Reshaping a nanobody against a molybdopterin synthase sulfur carrier subunit

The surface in question spans several strands and loops, the edge of a helix and part of the C-terminal tail of a small protein, the sulfur carrier subunit of molybdopterin synthase from Chloroflexota. The binder is a nanobody of 114 residues. Every structure and outcome described here is a prediction, and none rests on a binding measurement.

Target sequence: MHLPAFCTPFGIIGGHQPPSRRVVLNITLRLFAGYRERVGQSVLELTMPDGATVGSVAQMVFERYPGLIGTPNALVIAVNQEYQQHDYALSDGDEVALIPPVSGGRDD

Starting nanobody: QVQLVESGGGLVQVGGSLRLSCVVSGSTFSTKMIGWYRQAPGKRREMVADIFDDGTQFYAGSVKGRFTISRDNAKKTSYLQMNNVKPEDTGVYYCRLWNGDYYWGQGTQVTVSS

Co-folded model of the target and the binder:
């Protein structure tokens, strides 16, 4: 009996699956102020799945570093020195900066 | 007590230039992010530019290539150089400092006349 299709390397091995040329994106993350203090670094190198967005990075960062101020959805993110919406698709080698939200840090 | 005071606003003709200043007191400055935001009448306050402590700059797409943010750490001052201004640049410009919380200035009016 065969394993489930996704776990059947013998039947679909190599020849029929698309190449995994870009399984991951390499992203440079810039941090400053309270984010830098909480994380302990000013620059991180991240690996994100292909298809990752600005919002994906925000979610991942808050999952990896609990205690950052604000929420992932309220985070302001710049890509290559320009502000972007959370649905903006990232490319390999992008530089991403996390900017604390306009009003999030003043709320208790 | 942290205070931010904007200045340099005024009337400017379309295509003209204006330089805004924001002086910060009551806080260390050189390790802080500082930025500029603007609000047109009846609209939400929008981000214009930010500058990090390492000098890296970030801009809204609508102003990139026309506006330049800078800082002078010795004077605890940020500048926003506005070139080639457009009518949509009209509004009240606020500086903002991150220092454990966000601190805002009172704002300075910029009016672009045709």
């Amino acid at each position: 009996m065969h394993l489930p299709a996704f776990c059947t390397p013998f039947g679909i091995i190599g020849g029929h699956q698309p190449p995994s040329r870009r399984v991951v994106l390499n992203i440079t993350l810039r941090l400053f102020a309270g984010y830098r203090e909480r994380v302990g670094q000013s620059v991180l190198e991240l690996t994100m799945p292909d298809g990752a967005t600005v919002g994906s990075v925000a979610q991942m960062v808050f999952e990896r570093y609990p205690g950052l101020i604000g929420t992932p959805n309220a985070l302001v993110i710049a890509v290559n020195q320009e502000y972007q919406q959370h649905d903006y698709a990232l490319s390999d080698g992008d530089e991403v900066a996390l900017i604390p939200p306009v009003s999030g840090g003043r709320d208790d | 007590q942290v205070q931010l005071v904007e200045s340099g606003g005024g009337l400017v003709q379309v295509g003209g230039s204006l330089r805004l200043s924001c002086v910060v007191s009551g806080s260390t400055f050189s390790t802080k992010m500082i930025g500029w935001y603007r609000q047109a009448p009846g609209k939400r306050r929008e981000m214009v530019a930010d500058i990090f402590d390492d000098g890296t700059q970030f801009y809204a797409g609508s102003v990139k290539g026309r506006f330049t943010i800078s800082r002078d750490n010795a004077k605890k001052t940020s500048y926003l150089q506005m070139n080639n201004v457009k009518p949509e640049d009209t509004g009240v410009y606020y500086c903002r400092l991150w220092n454990g919380d966000y601190y805002w200035g009172q704002g300075t009016q910029v009016t672009v006349s045709s």

Both chains are numbered sequentially, with no antibody numbering scheme. Each trial mutates the template, meaning the best design so far, and is compared with it. Mutations are always in the binder. The starting design has no reliably modelled position on the target, so its residues have no contacts that can be assigned.

What happens when Asp101→Asn removes a negative charge from CDR3? The predicted effect is neutral, and the template stays. Asn101 makes no lasting contact with the target, which may be why the change matters so little.

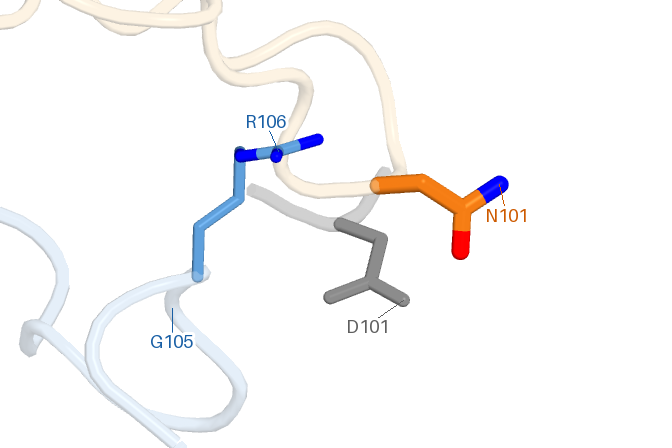
Asp101→Asn near target Gly105 and Arg106, with the old side chain in gray, the new one in orange and target residues in blue. Dashes in these pictures mark polar contacts in a single prediction; the text follows the consensus of the predictions, so the two can differ.

How does Asp54→Ser/Asp101→Trp fare, removing an acid from CDR2 and putting a large aromatic ring in CDR3? The predicted effect is negative. The variant finds no dependable pose either, so contacts cannot say which mutation is responsible.

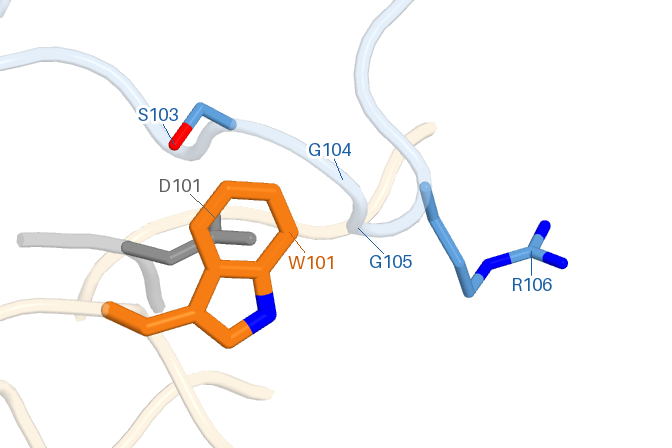
Asp101→Trp beside target Ser103, Gly104, Gly105 and Arg106.

What about Asp50→Phe/Trp98→Thr, which adds an aromatic ring to CDR2 and takes one from CDR3? This pair also has a negative predicted effect. Its placement remains uncertain, and the costs of the two mutations cannot be separated.

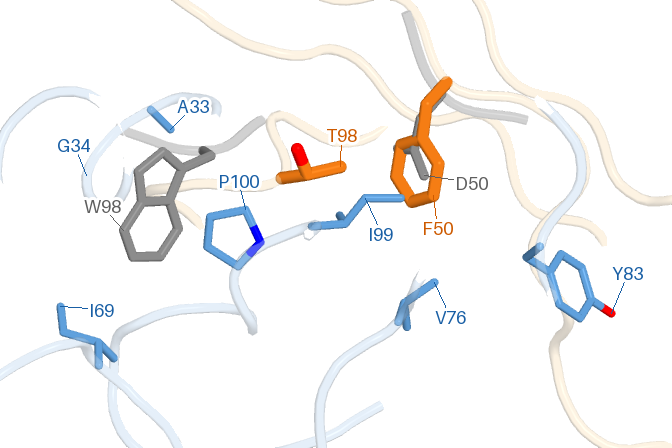
Asp50→Phe/Trp98→Thr, with target residues including Val76, Tyr83, Ile99 and Pro100.

Suppose the bulk moves toward CDR1 instead: what comes of Met33→Trp/Trp98→Leu? The prediction is again negative. Both positions stay hydrophobic, and rearranging their sizes in this way does not settle the nanobody on the target.

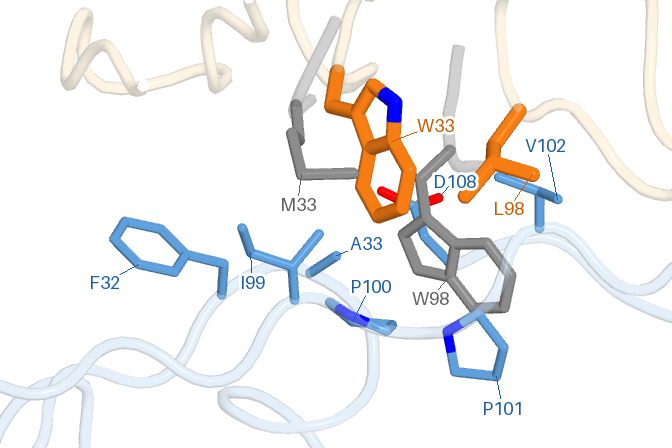
Met33→Trp/Trp98→Leu among target residues including Phe32, Ile99, Pro100 and Val102.

What follows from Phe52→Leu/Tyr102→Asn, which replaces aromatic rings in CDR2 and CDR3 with smaller side chains? The predicted effect is essentially nil, and neither mutation is kept. In this model Leu52 rests against target Phe32, while Asn102 hydrogen-bonds to the backbone of target Pro101 and Val102. Plausible contacts alone evidently do not guarantee a better design.

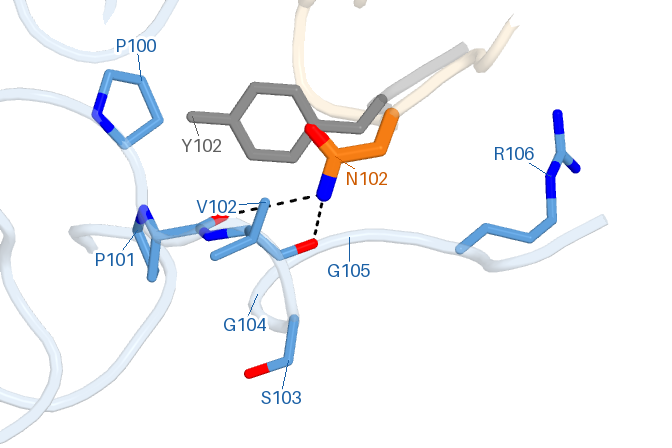
Tyr102→Asn alongside the target stretch from Pro100 to Arg106.

How do two conservative CDR2 changes, Asp53→Asn/Thr56→Ser, compare with the template? Together they have a negative predicted effect. One removes a charge and the other a methyl group, but with no trustworthy pose the loss cannot be traced to either.

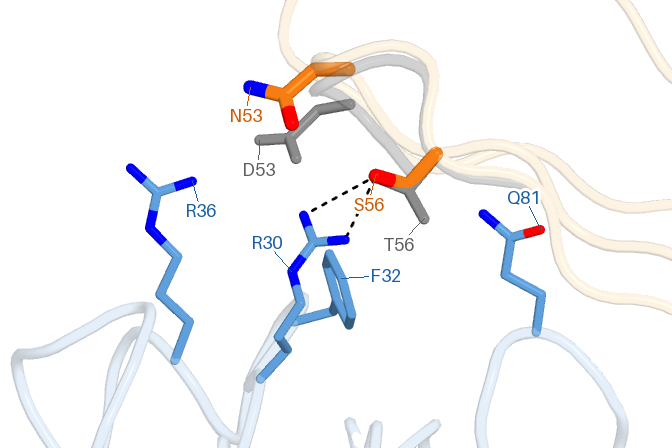
Asp53→Asn/Thr56→Ser near target Arg30, Phe32, Arg36 and Gln81.

What does Phe58→Asn do, exchanging a CDR2 ring for a small polar amide? The effect is predicted to be negative. The pose is still unresolved, but because this mutation stands alone, it suggests that the ring offers something the amide cannot.

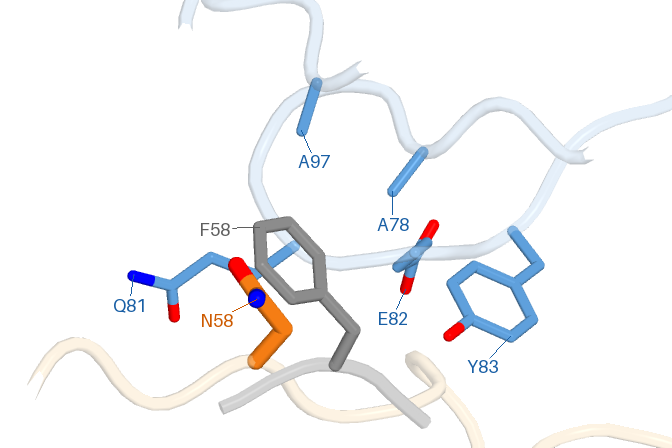
Phe58→Asn with target Ala78, Gln81, Glu82, Tyr83 and Ala97.

What results from Met33→Arg/Gly100→Asp, which adds a positive charge to CDR1 and a negative one to CDR3? The predicted effect is strongly positive, and the variant becomes the template. The nanobody now takes a defined pose, in which Arg33 hydrogen-bonds to the backbone of target Pro100 and Asp100 has no persistent partner on the target. Arginine's long side chain ends in hydrogen-bond donors, well suited to an exposed backbone carbonyl. That makes it the likelier contributor, although this trial cannot divide the credit.

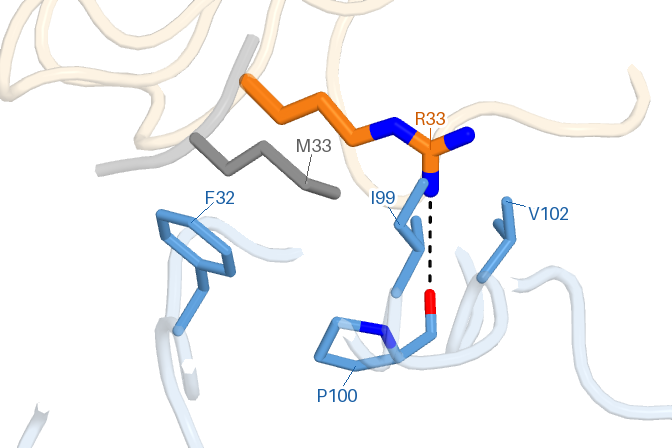
Met33→Arg beside target Phe32, Ile99, Pro100 and Val102.

In the new template, Asp50 of CDR2 hydrogen-bonds to target Tyr83, an interaction that involves backbone as well as side chain. What does Asp50→Lys do? Its predicted effect is strongly negative, and the defined pose disappears. Lysine is longer, oppositely charged and unable to accept a hydrogen bond with its side chain, so it probably fits poorly where aspartate meets the tyrosine.

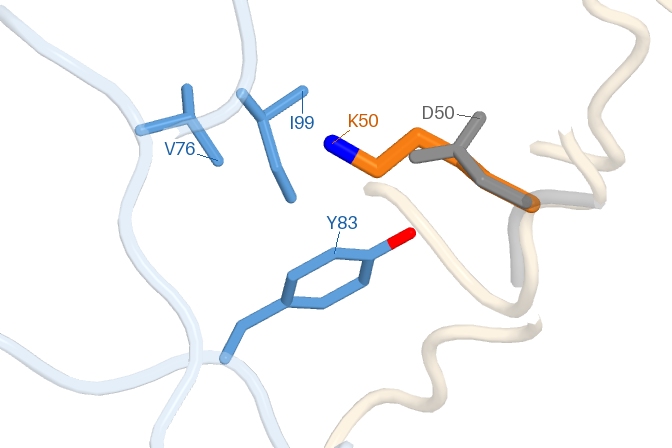
Asp50→Lys, laid onto the earlier design's pose, with target Val76, Tyr83 and Ile99.

Binder Phe58 nestles among target Phe32, Ala78, Gln81, Tyr83, Ala97 and Ile99. How does this largely hydrophobic pocket respond to Phe58→Trp? The predicted effect is sharply negative, with no reliable pose remaining. Tryptophan keeps the aromatic character, so the likely problem is the size and shape of its double ring.

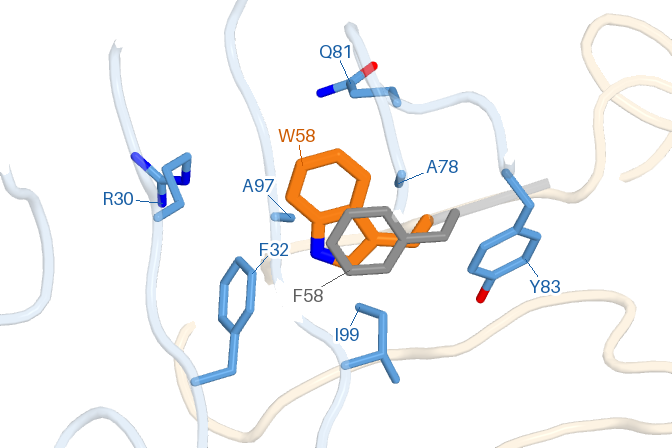
Phe58→Trp amid target residues including Phe32, Ala78, Tyr83, Ala97 and Ile99.

Thr31 in CDR1 only grazes target Asp107. What comes of placing a positive charge there with Thr31→Lys? The predicted effect is negative. Lys31 forms no stable contact, and the neighboring binder Lys32 loses both its packing against target Ala33 and its salt bridge with target Glu37. A nearby acid does not ensure a salt bridge, and the lysine may instead disturb its own loop.

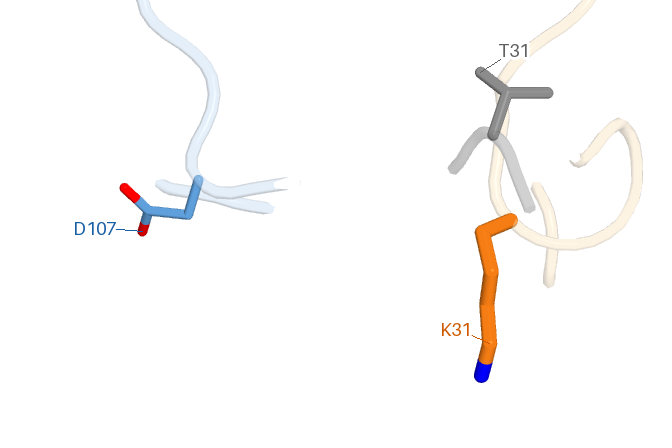
Thr31→Lys near target Asp107.

Binder Asp54 forms a salt bridge with target Arg30, and Phe58 occupies its pocket. What is the result of Asp54→Ala/Phe58→Leu? The prediction is strongly negative, and the nanobody can no longer be placed with confidence. Alanine cannot pair with the arginine, and leucine lacks the broad, flat face of the ring. Either loss, or both, could be responsible.

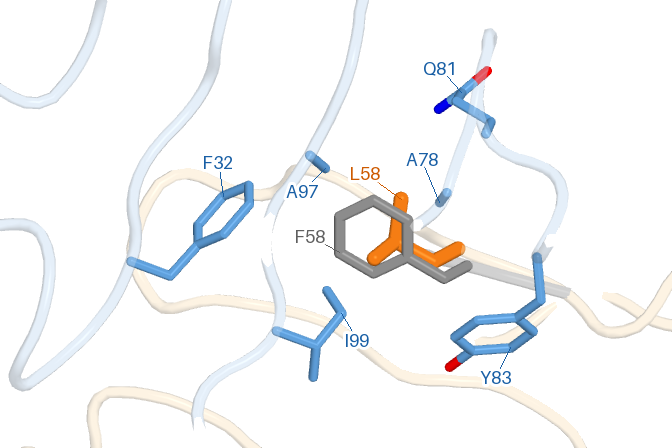
Phe58→Leu with target Phe32, Ala78, Gln81, Tyr83, Ala97 and Ile99.

Thr56 in CDR2 hydrogen-bonds to target Arg30 and leans on target Phe32. What does Thr56→Ser do by itself? The predicted effect is positive, and Ser56 joins the template. Serine keeps both interactions, while binder Arg96 gains packing against target Val102. The local contacts do not explain the gain, though losing the methyl may let the loop settle more comfortably. The earlier setback with this mutation came on a different template and in company with Asp53→Asn.

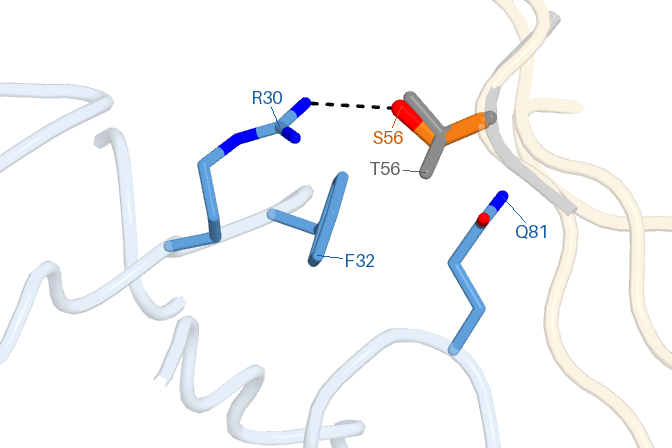
Thr56→Ser beside target Arg30, Phe32 and Gln81.

Binder Arg33 bonds to the backbone of target Pro100, while binder Asp101 has no regular contact. How does Arg33→Ile/Asp101→Thr perform? A large negative effect is predicted. Ile33 merely brushes target Ala33, and Thr101 finds no steady partner. Binder Lys32 also lets go of target Ala33 and Glu37, and binder Trp98 of target Pro101. Isoleucine's side chain cannot supply the hydrogen bond, a plausible cause, but Thr101 may share the blame.

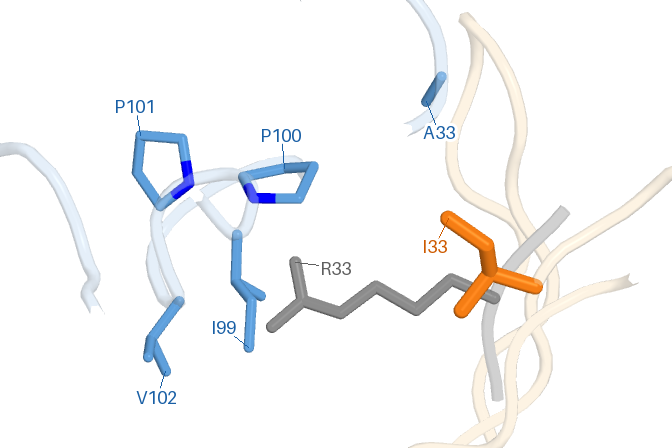
Arg33→Ile with target Ala33, Ile99, Pro100, Pro101 and Val102.

What if that same arginine, with its bond to target Pro100, is returned to the starting residue by Arg33→Met alone? The predicted effect is negative. Met33 holds no steady contact, binder Arg96 loses target Val102, and binder Trp98 loses target Pro100 and Pro101. Since Asp100 is still present, this trial isolates a benefit of Arg33. Methionine is long and flexible too, so arginine's charged, hydrogen-bonding tip is probably what counts.

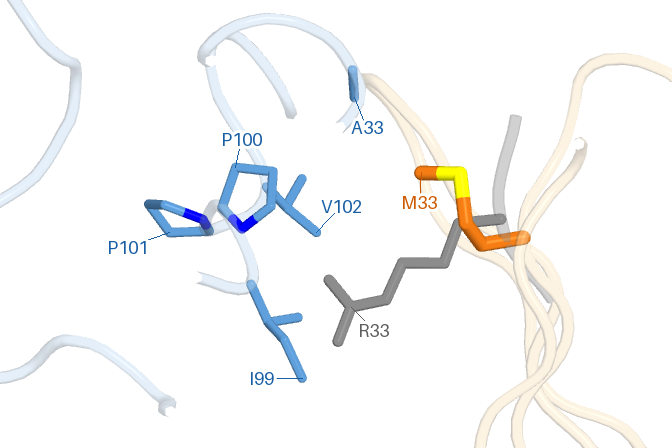
Arg33→Met next to target Ala33, Ile99, Pro100, Pro101 and Val102.

Besides filling its pocket, binder Phe58 now has a backbone hydrogen bond to target Tyr83, and Arg96 in CDR3 lies against target Val102. What follows from Phe58→Ser/Arg96→Leu? The predicted effect is heavily negative, and the pose is lost. Serine would leave the pocket mostly empty, which agrees with the other setbacks at position 58, though the part played by Leu96 is unknown.

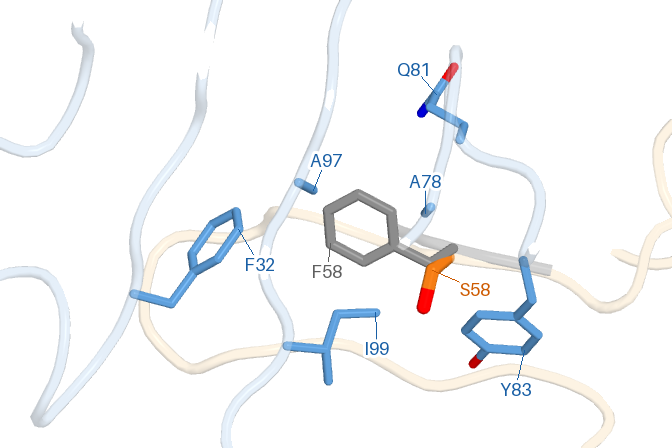
Phe58→Ser, laid onto the earlier design's pose, with target Phe32, Ala78, Gln81, Tyr83, Ala97 and Ile99.

Gln57 in CDR2 has a backbone hydrogen bond to target Gln81, and Trp98 in CDR3 covers target Pro100, Pro101 and Val102. How does Gln57→Thr/Trp98→Ser compare? The predicted effect is positive, and both mutations enter the template. Thr57 keeps the backbone bond and adds a side-chain hydrogen bond to Gln81, while Ser98 touches only Val102. Binder Lys32 gives up target Ala33 and Glu37, and binder Arg96 no longer packs against Val102. The design improves despite these losses, perhaps because threonine's short side chain holds a hydroxyl close to Gln81, but neither mutation is tested alone.

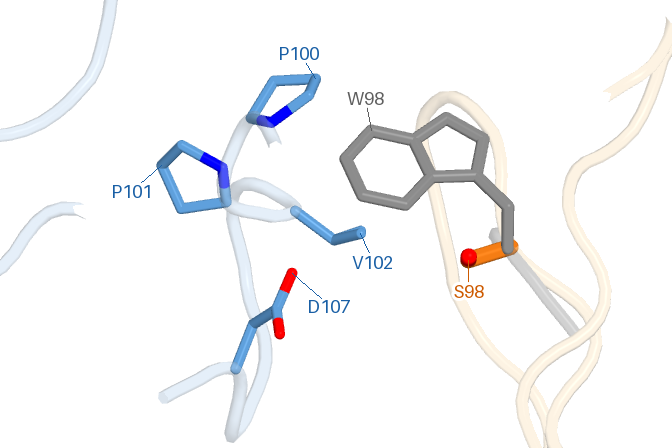
Trp98→Ser beside target Pro100, Pro101, Val102 and Asp107.

With binder Asp50 bonded to target Tyr83 and binder Ser98 against target Val102, what does Asp50→Ser/Ser98→Pro bring? The predicted effect is strongly negative, so the template stands. Ser50 preserves the hydrogen bonds to Tyr83, but Pro98 hardly reaches Val102. Binder Thr57 loses its side-chain bond to target Gln81, and binder Tyr102 comes off Val102. Binder Lys32 regains its salt bridge with target Glu37 but also approaches the like-charged target Arg36. Proline's rigid backbone may distort CDR3, although the missing charge at position 50 could matter as well.

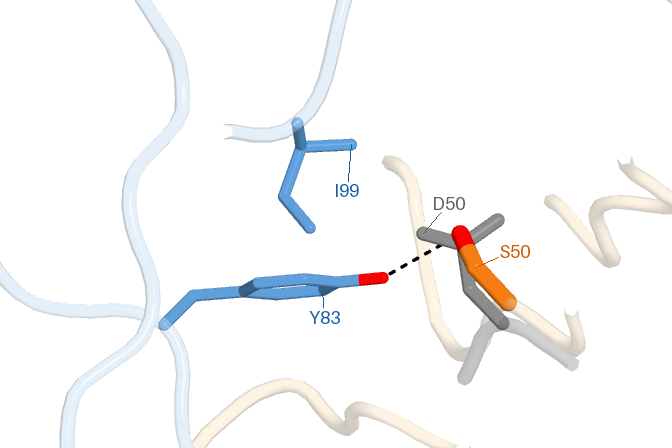
Asp50→Ser with target Tyr83 and Ile99.

The best design overall carries Met33→Arg/Thr56→Ser/Gln57→Thr/Trp98→Ser/Gly100→Asp. It is predicted to be far better than the start, and its interface is modelled with confidence.

Final nanobody: QVQLVESGGGLVQVGGSLRLSCVVSGSTFSTKRIGWYRQAPGKRREMVADIFDDGSTFYAGSVKGRFTISRDNAKKTSYLQMNNVKPEDTGVYYCRLSNDDYYWGQGTQVTVSS

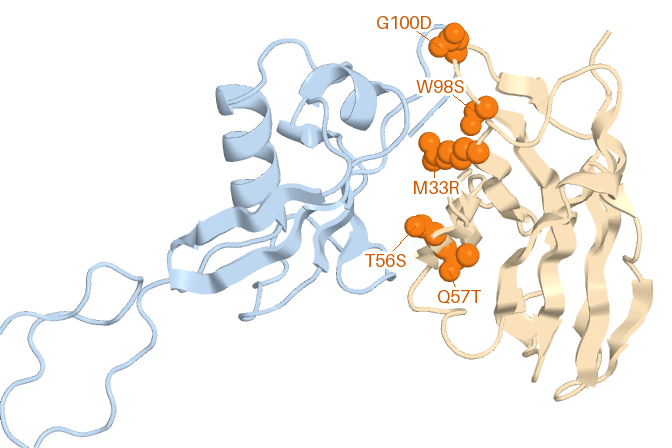
The final complex, with the target in pale blue, the binder in pale orange and the side chains that differ from the start as orange spheres.

The predictions favor an interface built around CDR2. Binder position 58 calls for phenylalanine, in the pocket lined by target Phe32, Ala78, Gln81, Tyr83, Ala97 and Ile99. Nearby, binder Phe52 packs against target Phe32, Ile99 and Pro100, and framework Met47 and Ala60 against target Tyr83. Short polar side chains suit the rim: binder Asp50 bonds to target Tyr83, Ser56 to target Arg30, and Thr57 to target Gln81. The backbone of binder Tyr59 pairs with that of target Gln81 and Tyr83, while framework Lys64 reaches the backbone of target Asn80.

The modelled charges are largely complementary. Binder Asp53 and Asp54 meet target Arg36 and Arg30, although neither acid is tested alone. Toward the target's tail, the predictions favor arginine at binder position 33, which bonds to the Pro100 backbone and, like binder Arg96, forms a salt bridge with target Asp107. Binder Ser98 and Tyr102 cover target Val102, so a large ring at position 98 appears unnecessary. Framework Arg45 remains close to the like-charged target Arg106, a possible weakness that no trial examines.

The predictions argue against replacing Phe58 with any of the larger, smaller or polar side chains tried, against lysine at binder positions 31 or 50, and against a hydrophobic residue in place of Arg33. Proline at 98 and the removal of the CDR2 acids deserve caution too, though the evidence there, apart from Lys50, comes from paired mutations.